Nanobody variants against a euryarchaeal ATP-binding protein

Target, an ATP-binding protein from Euryarchaeota: MAELTVRADLSALEAIADFLAETLAGCGDELVFAIQLAVDEACSNIILYGYGGEPGSISIACTADEDAVHVTITDDGVAFDPLTAPPPPLDVPVEERPIGGLGVHFIRTVTDSVTYAREGEKNILSMEKKRPASG

Starting nanobody (VHH): EVQLLESGGGEVQPGGSLRLSCAASGFTSSILLMSWYRQAPGKQREWVSTIPSDGRTFYAESVKGRFTISRDNAKNTLYLQMSSLRAEDTAVYYCAAALETTFSLDNLEYWGQGTLVTVKP

Co-folded model of the target and the binder:
């Protein structure tokens, strides 16, 4: 199991993406991309709506077994389920939307399972993406 | 109505560079992401690179460091700057796009007709 802890800041999203690419090397480039995109959207929602510009940290734990990739995102912000972030406005051009405007539907579409829990003073978001069968 | 039109393909020597463009037209709603895929003769289509609307960039490992994806939102145009080209980069390159409301990573809704890139041996 690999883990990365970053400040809850949008500038950290690149480091998260790099961490996932390194940790999931060999799992297939498109699978890694799907995980990166889902985690990027979730973390953007956490930063924008869970902290509101306050200091904080986000931890990403990532494992892969023969069947699936598992990612856990833990933050110490206010109780906030990033799966409840407001949908992006469909009538606003995409380039005028704030960062994280891909939408919660996107997270659910690119992963096979995603769940949220509040445990004590931590938010925990768990994701799973099944690995492609070799045949 | 909705169209993706690739251009910029051609023949190039190994180590050379090409810049592919994809002009998007007919979209009245926002494009969530745009991607490049490629298909070499006799092979399955493979993902090359994606740029979502927030401007983050993602690359297949085989092209990372050599290819750069970008988009010009004012022109609604997707680009792929390819450098250090190799014979194995020879393929038809396809532009693809997804709208927010119909997104599926496994079945992007809109595709161009492709542009051929040939890297001579």
């Amino acid at each position: 199991m690999a883990e990365l802890t970053v400040r809850a800041d949008l500038s950290a999203l690149e480091a998260i993406a790099d961490f996932l690419a390194e940790t999931l090397a060999g799992c297939g480039d498109e699978l890694v991309f799907a995980i990166q995109l889902a985690v990027d959207e979730a973390c953007s929602n956490i930063i924008l709506y869970g902290y509101g510009g306050e200091p904080g940290s986000i931890s990403i734990a990532c494992t892969a077994d023969e069947d699936a990739v598992h990612v856990t995102i833990t933050d110490d912000g206010v109780a906030f389920d990033p799966l409840t972030a407001p949908p992006p406005p469909l009538d606003v051009p995409v380039e005028e939307r704030p960062i994280g405007g891909l939408g919660v539907h996107f997270i659910r579409t690119v992963t096979d399972s995603v769940t949220y829990a509040r445990e004590g003073e931590k938010n925990i978001l768990s994701m799973e993406k099944k690995r492609p069968a070799s045949g | 109505e909705v169209q993706l039109l690739e251009s910029g393909g051609g023949e190039v020597q190994p180590g050379g560079s090409l810049r592919l463009s994809c002009a998007a037209s007919g979209f009245t709603s926002s494009i969530l992401l745009m991607s490049w895929y490629r298909q070499a003769p006799g092979k399955q289509r493979e993902w090359v690179s994606t740029i979502p609307s927030d401007g983050r960039t993602f690359y297949a490992e085989s092209v990372k460091g050599r290819f750069t994806i970008s988009r010009d939102n004012a022109k609604n145009t997707l680009y792929l700057q390819m450098s250090s080209l190799r014979a194995e980069d020879t393929a038809v390159y396809y532009c693809a796009a997804a709208l927010e409301t119909t997104f599926s990573l496994d079945n992007l809704e809109y595709w161009g007709q492709g542009t051929l890139v040939t890297v001579k041996p």

The target site is mostly helical. It combines hydrophobic residues (F33, L37, V94, F106, V110) with acidic ones (E14, D18, D29, E30, D40, E41) and a loop carrying P98, I99 and L102. All structures here are modeled, so every binding effect is a prediction rather than a measurement. Numbering is sequential along each chain, with no antibody scheme, and residues belong to the binder unless marked as the target's. Each design is compared with the working design, the best so far, initially the starting nanobody.

Our model estimates that T50->F, in CDR2, diminishes binding. Neither version docks reliably, so contacts cannot explain the drop.

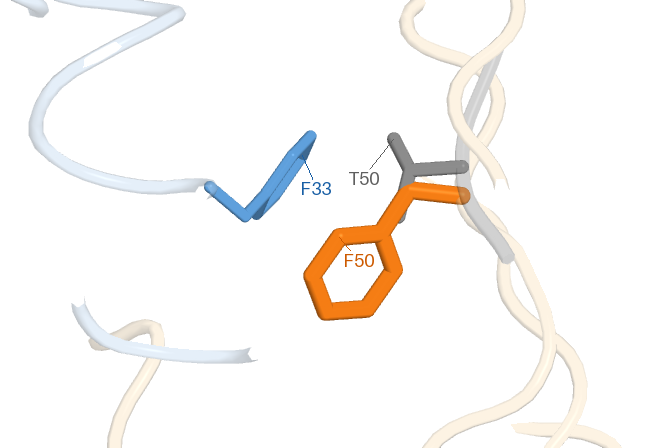
T50->F near target F33, with the old side chain gray, the new one orange and the target blue. Throughout, dashed lines are the polar contacts of just the one model drawn; the text goes by what most predictions agree on, which may be fewer bonds.

Predicted affinity following F58->K + E100->W turns out lower. CDR2 trades a ring for a charge and CDR3 does the reverse, but the binding geometry remains uncertain and the effects cannot be separated. The starting nanobody stays.

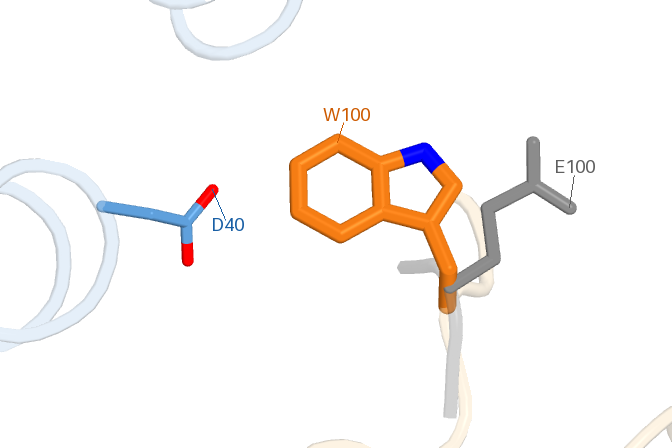
E100->W near target D40, with the old binder overlaid on the new pose.

Engineered into the working design, F58->Y is predicted to tighten binding greatly. The nanobody now adopts a defined pose, with this CDR2 ring against target F33, Q36 and L37 and a hydrogen bond to target D40. Tyrosine adds only a hydroxyl, which probably suits a spot where hydrophobic surface meets a carboxylate. The mutation is kept.

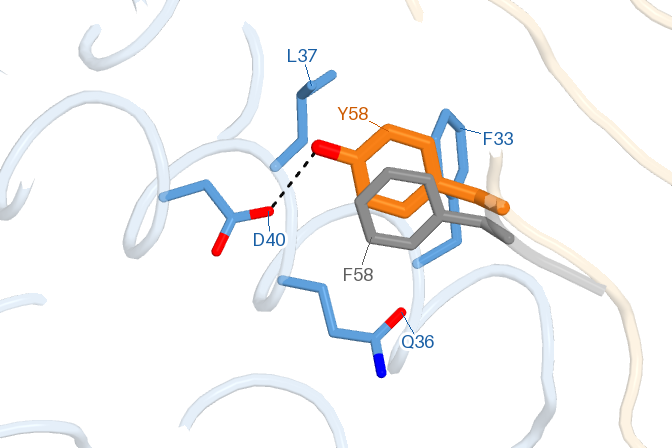
F58->Y with target F33, Q36, L37 and D40.

Our model estimates that P52->V + E100->L boosts binding. In CDR2, position 52 shifts its contact from target L102 to target F106. In CDR3, position 100 leaves target L90 for target V94 and gains a backbone hydrogen bond to target H105. Leucine plausibly fits this nonpolar patch better than glutamate, though neither mutation is tested alone. Both are carried forward.

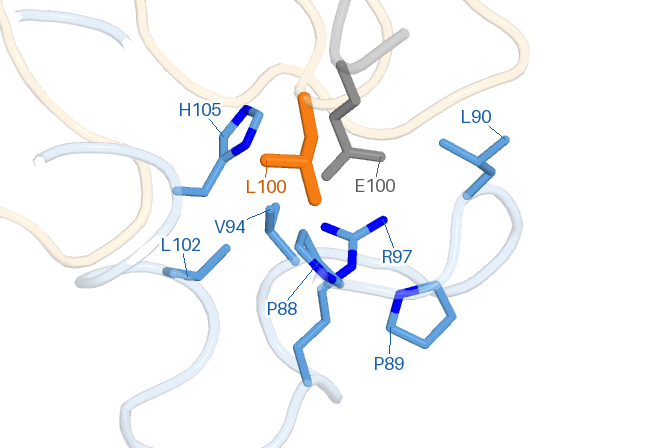
E100->L with target L90, V94, R97, L102 and H105.

Computed affinity following F103->K is essentially unchanged. The CDR3 phenylalanine lies against target F106, T109 and V110, whereas lysine only grazes target T109. Y58 also loses its hydrogen bond, but a new salt bridge from D106 to target K129 may help offset these losses. The working design retains F103.

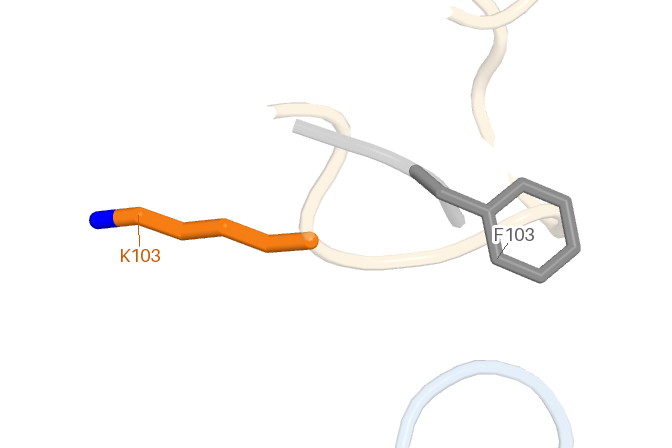
F103->K, with the old binder overlaid on the new pose.

Introduced into the working design, S30->Y + Y58->S is predicted to loosen binding sharply. Beforehand, S30 in CDR1 touches target V94 and Y58 rests on the helix bearing target F33 and D40; afterward, no reliable pose remains. Losing the ring is a likely cause, though bulk at 30 may contribute. Both are discarded.

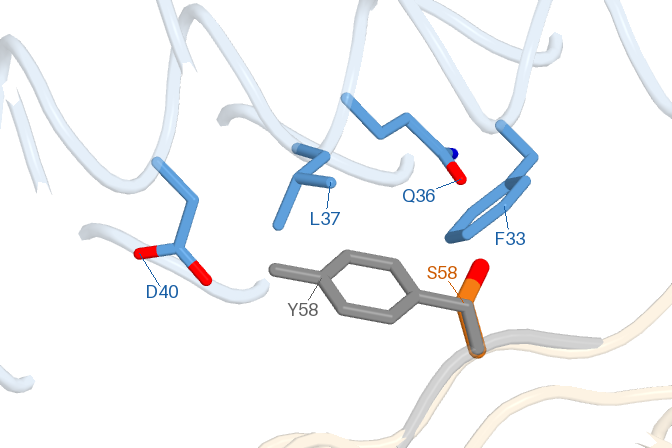
Y58->S overlaid on the earlier pose, with target F33, Q36, L37 and D40.

Our model estimates that L99->T leaves binding about the same. Neither side chain at this CDR3 position contacts the target consistently, which fits the result. L99 stays.

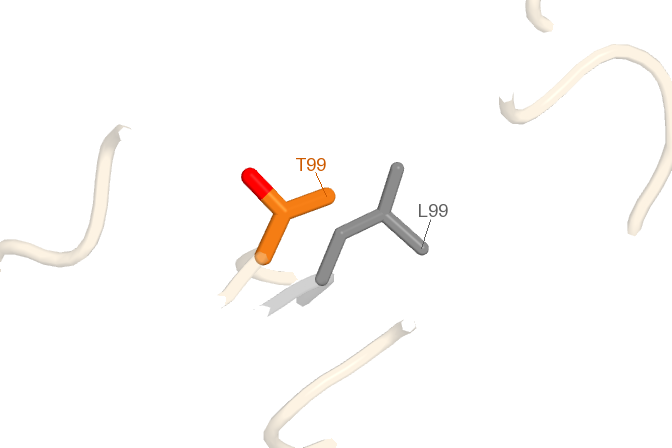
L99->T, with no target residue close enough to show.

Predicted affinity following D54->Y comes out higher. The CDR2 aspartate has no lasting contact, while tyrosine reaches target loop residues P98, I99 and L102. In addition, R56 exchanges a salt bridge with target E41 for one with target E14 and bonds to the backbone of target L13, while K64 pairs with target D18. Covering the nonpolar loop and removing a negative charge near an acidic surface may both help. This becomes the working design.

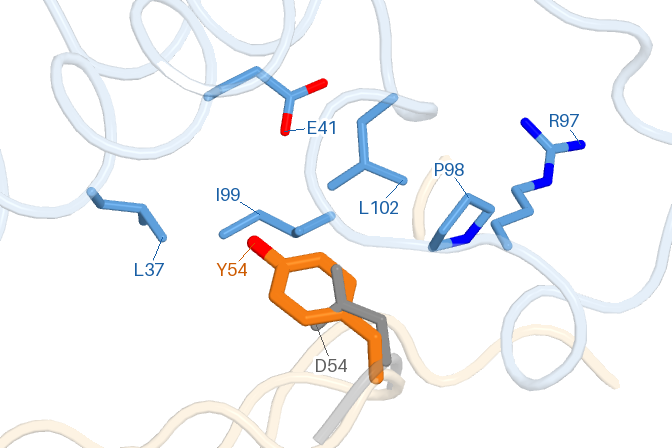
D54->Y with target E41, P98, I99 and L102.

Built into the working design, A98->L + L99->T is expected to weaken binding. Neither CDR3 position engages the target before or after, yet F103 loses target V110 and L105 loses target L37. Since L99->T alone is neutral in an earlier background, the larger residue at 98 may be disturbing the loop. The pair is dropped.

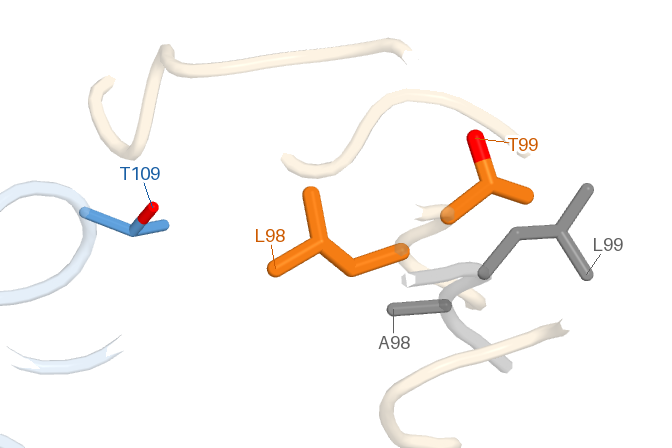
A98->L + L99->T near target T109.

Our model estimates that S53->I reduces binding. The CDR2 serine touches target V94 and hydrogen-bonds to its backbone. Isoleucine adds contact with target L102 but gives up that bond, and Y54 loses target I99. The extra hydrophobic surface apparently does not repay these losses, so S53 stays.

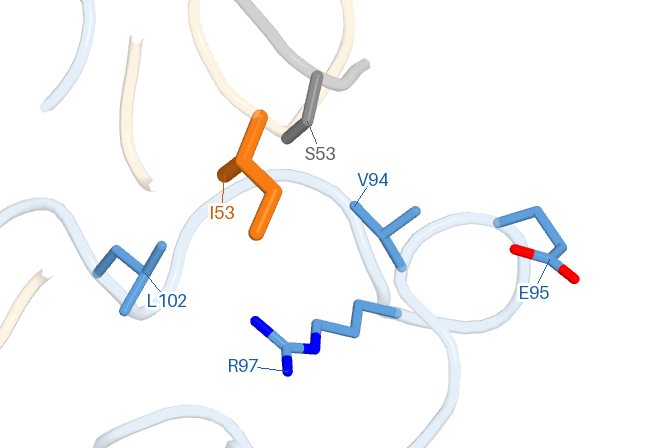
S53->I with target V94, E95, R97 and L102.

Modeled affinity following F103->K, now with Y54 present, turns out lower. Lysine again gives up target F106 and V110, this time with no new salt bridge from D106. Y54 also loses target P98, and R56 loses target L13 and E14. The cost of removing the ring seems to depend on the rest of the interface. F103 is retained.

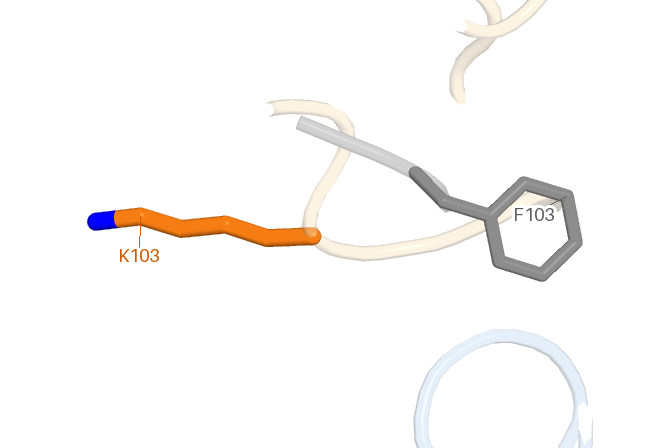
F103->K in the Y54 background, with the old binder overlaid on the new pose.

Engineered into the working design, V52->Y is predicted to loosen binding greatly. Valine only brushes target L37, while tyrosine contacts target L37, L102 and F106 and hydrogen-bonds to target E41. However, R56 loses its salt bridge to target E14, Y58 its packing against target D40, and framework Y37 its packing against target E30. The large ring probably pushes other contacts out of place, and it is not kept.

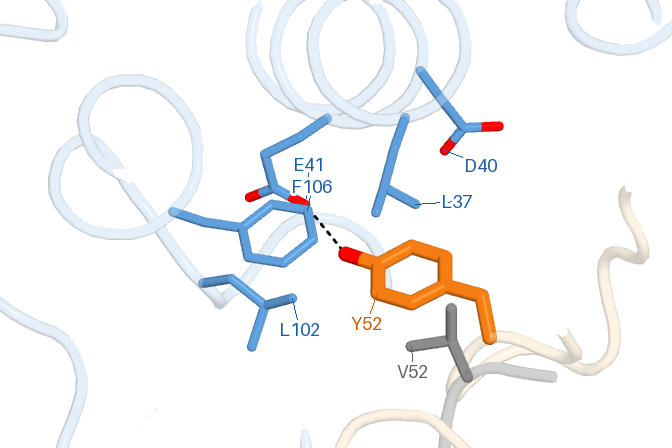
V52->Y with target L37, D40, E41, L102 and F106.

Our model estimates that L99->T + F103->K diminishes binding. Position 99 gains only a glancing contact with target H105, while lysine again vacates the hydrophobic patch that F103 covers. F103->K alone is also unfavorable in this background, making it the likelier cause. Neither is adopted.

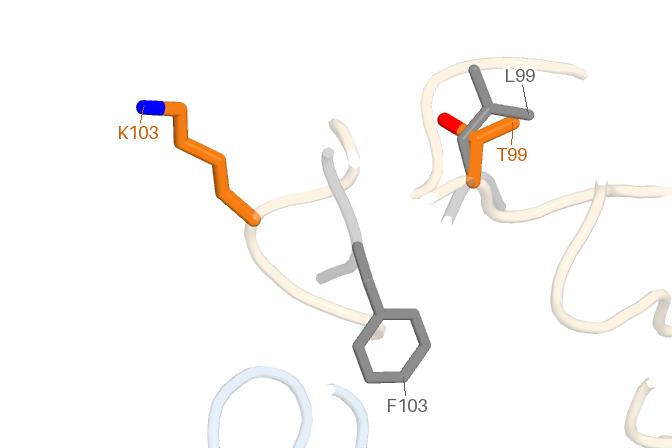
L99->T + F103->K, with the old binder overlaid on the new pose.

Predicted affinity following F103->T is lower. Of the ring's three partners, threonine keeps only a faint contact with target T109, and Y54 slips off target P98 and I99. Because threonine is uncharged, lost packing looks like the problem it shares with lysine. The working design stands.

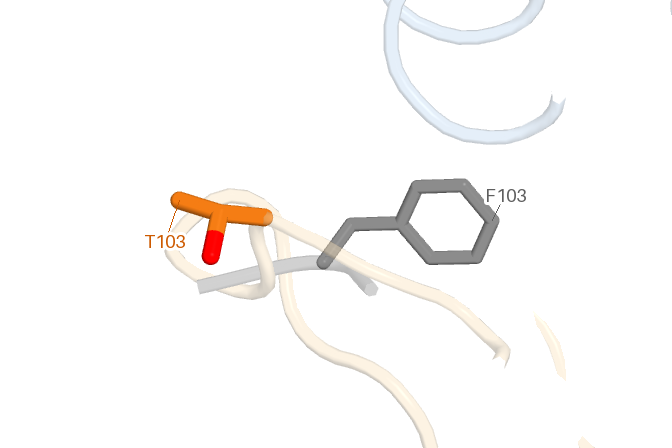
F103->T, with the old binder overlaid on the new pose.

Placed in the working design, Y58->G + F103->V is expected to weaken binding. Glycine loses the bond to target D40 and scarcely reaches target F33, while valine only skims target H105, F106 and T109. V52 and R56 pick up contact with target F33, apparently too little to replace two rings. Both mutations are set aside.

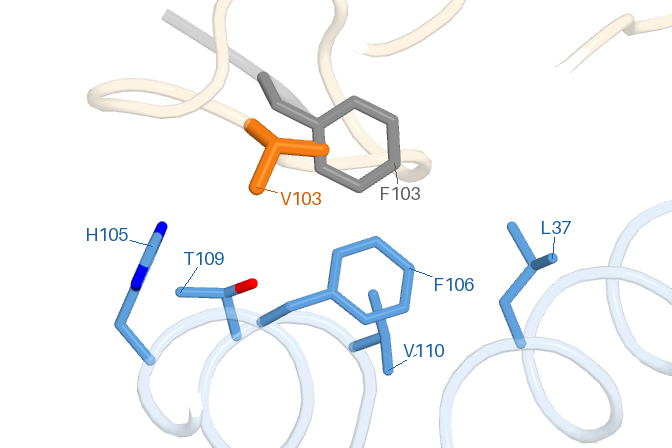
F103->V with target L37, H105, F106, T109 and V110.

Our model estimates that Y54->F + R56->K diminishes binding severely. Phenylalanine keeps target L102 but loses target P98 and I99. Lysine keeps the salt bridge to target D40 but loses target E14 and L13, perhaps because one amino group cannot span as many partners as arginine's guanidinium. The links from Y58 to target D40 and from K64 to target D18 also disappear. Each mutation's share is unknown, and neither is kept.

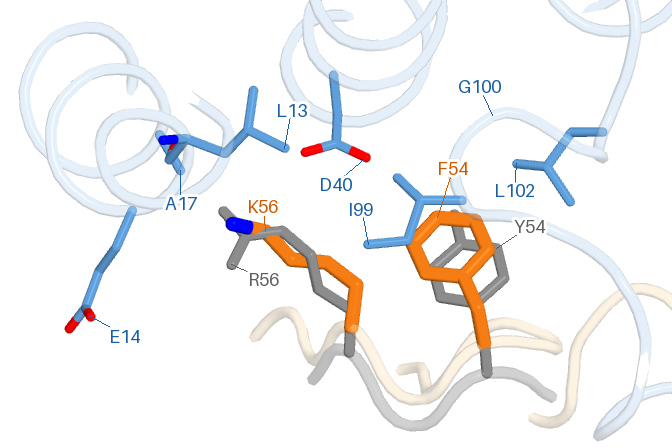
Y54->F + R56->K with target L13, E14, D40, I99 and L102.

Computed affinity following T101->Y + D106->Y remains about the same. The original CDR3 residues just reach target L90 and K129, respectively. Y101 lies against target L90 and H105 and hydrogen-bonds to target R97, Y106 meets target E30 and K129, and L105 loses target L37. The contacts do not explain why so much added surface brings no gain. The pair is not adopted.

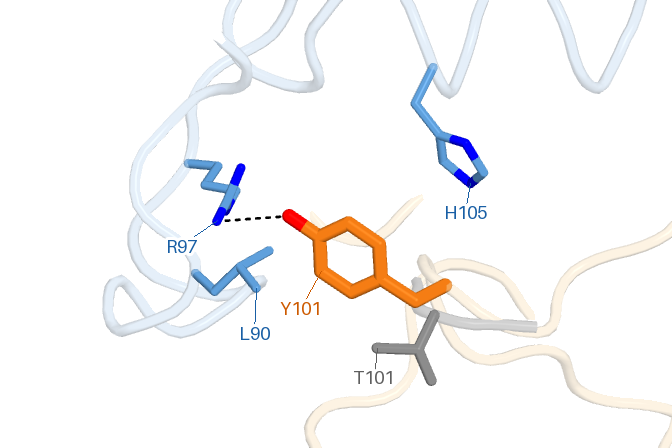
T101->Y with target L90, R97 and H105.

The best design overall carries P52->V + D54->Y + F58->Y + E100->L. It has a confidently modeled interface and is predicted to bind far better than the start.

Its sequence: EVQLLESGGGEVQPGGSLRLSCAASGFTSSILLMSWYRQAPGKQREWVSTIVSYGRTYYAESVKGRFTISRDNAKNTLYLQMSSLRAEDTAVYYCAAALLTTFSLDNLEYWGQGTLVTVKP

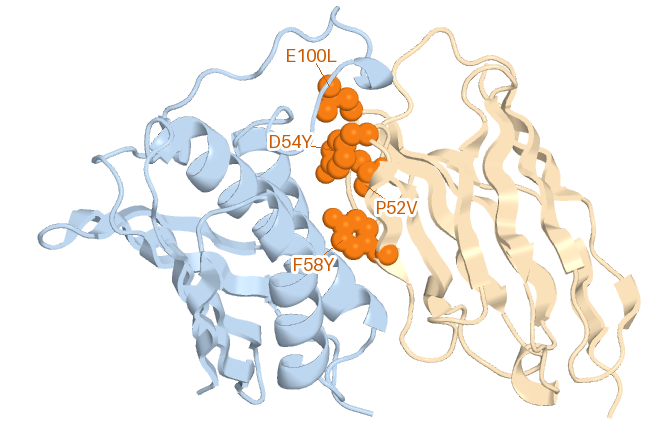
The final complex, with the target pale blue, the binder pale orange and side chains that differ from the start as orange spheres.

The predictions favor an interface led by CDR2. Tyrosine at 58 covers target F33 and L37 while bonding to target D40, tyrosine at 54 covers the target's P98 loop, and serine at 53 bonds to the backbone of target V94. Arginine at 56 bridges target E14 and D40, although it is never varied alone. CDR3 supplies hydrophobic side chains: phenylalanine at 103 against target F106 and V110, and leucines at 100 and 105. Framework Y37, W47 and K64 meet acidic target residues but are untested.

The predictions argue against a large ring at 52, isoleucine at 53, probably added bulk at 98, and small or charged replacements for the rings at 58 and 103. They also caution against assuming that conservative swaps at 54 and 56 are safe, or that more contacts mean higher predicted affinity.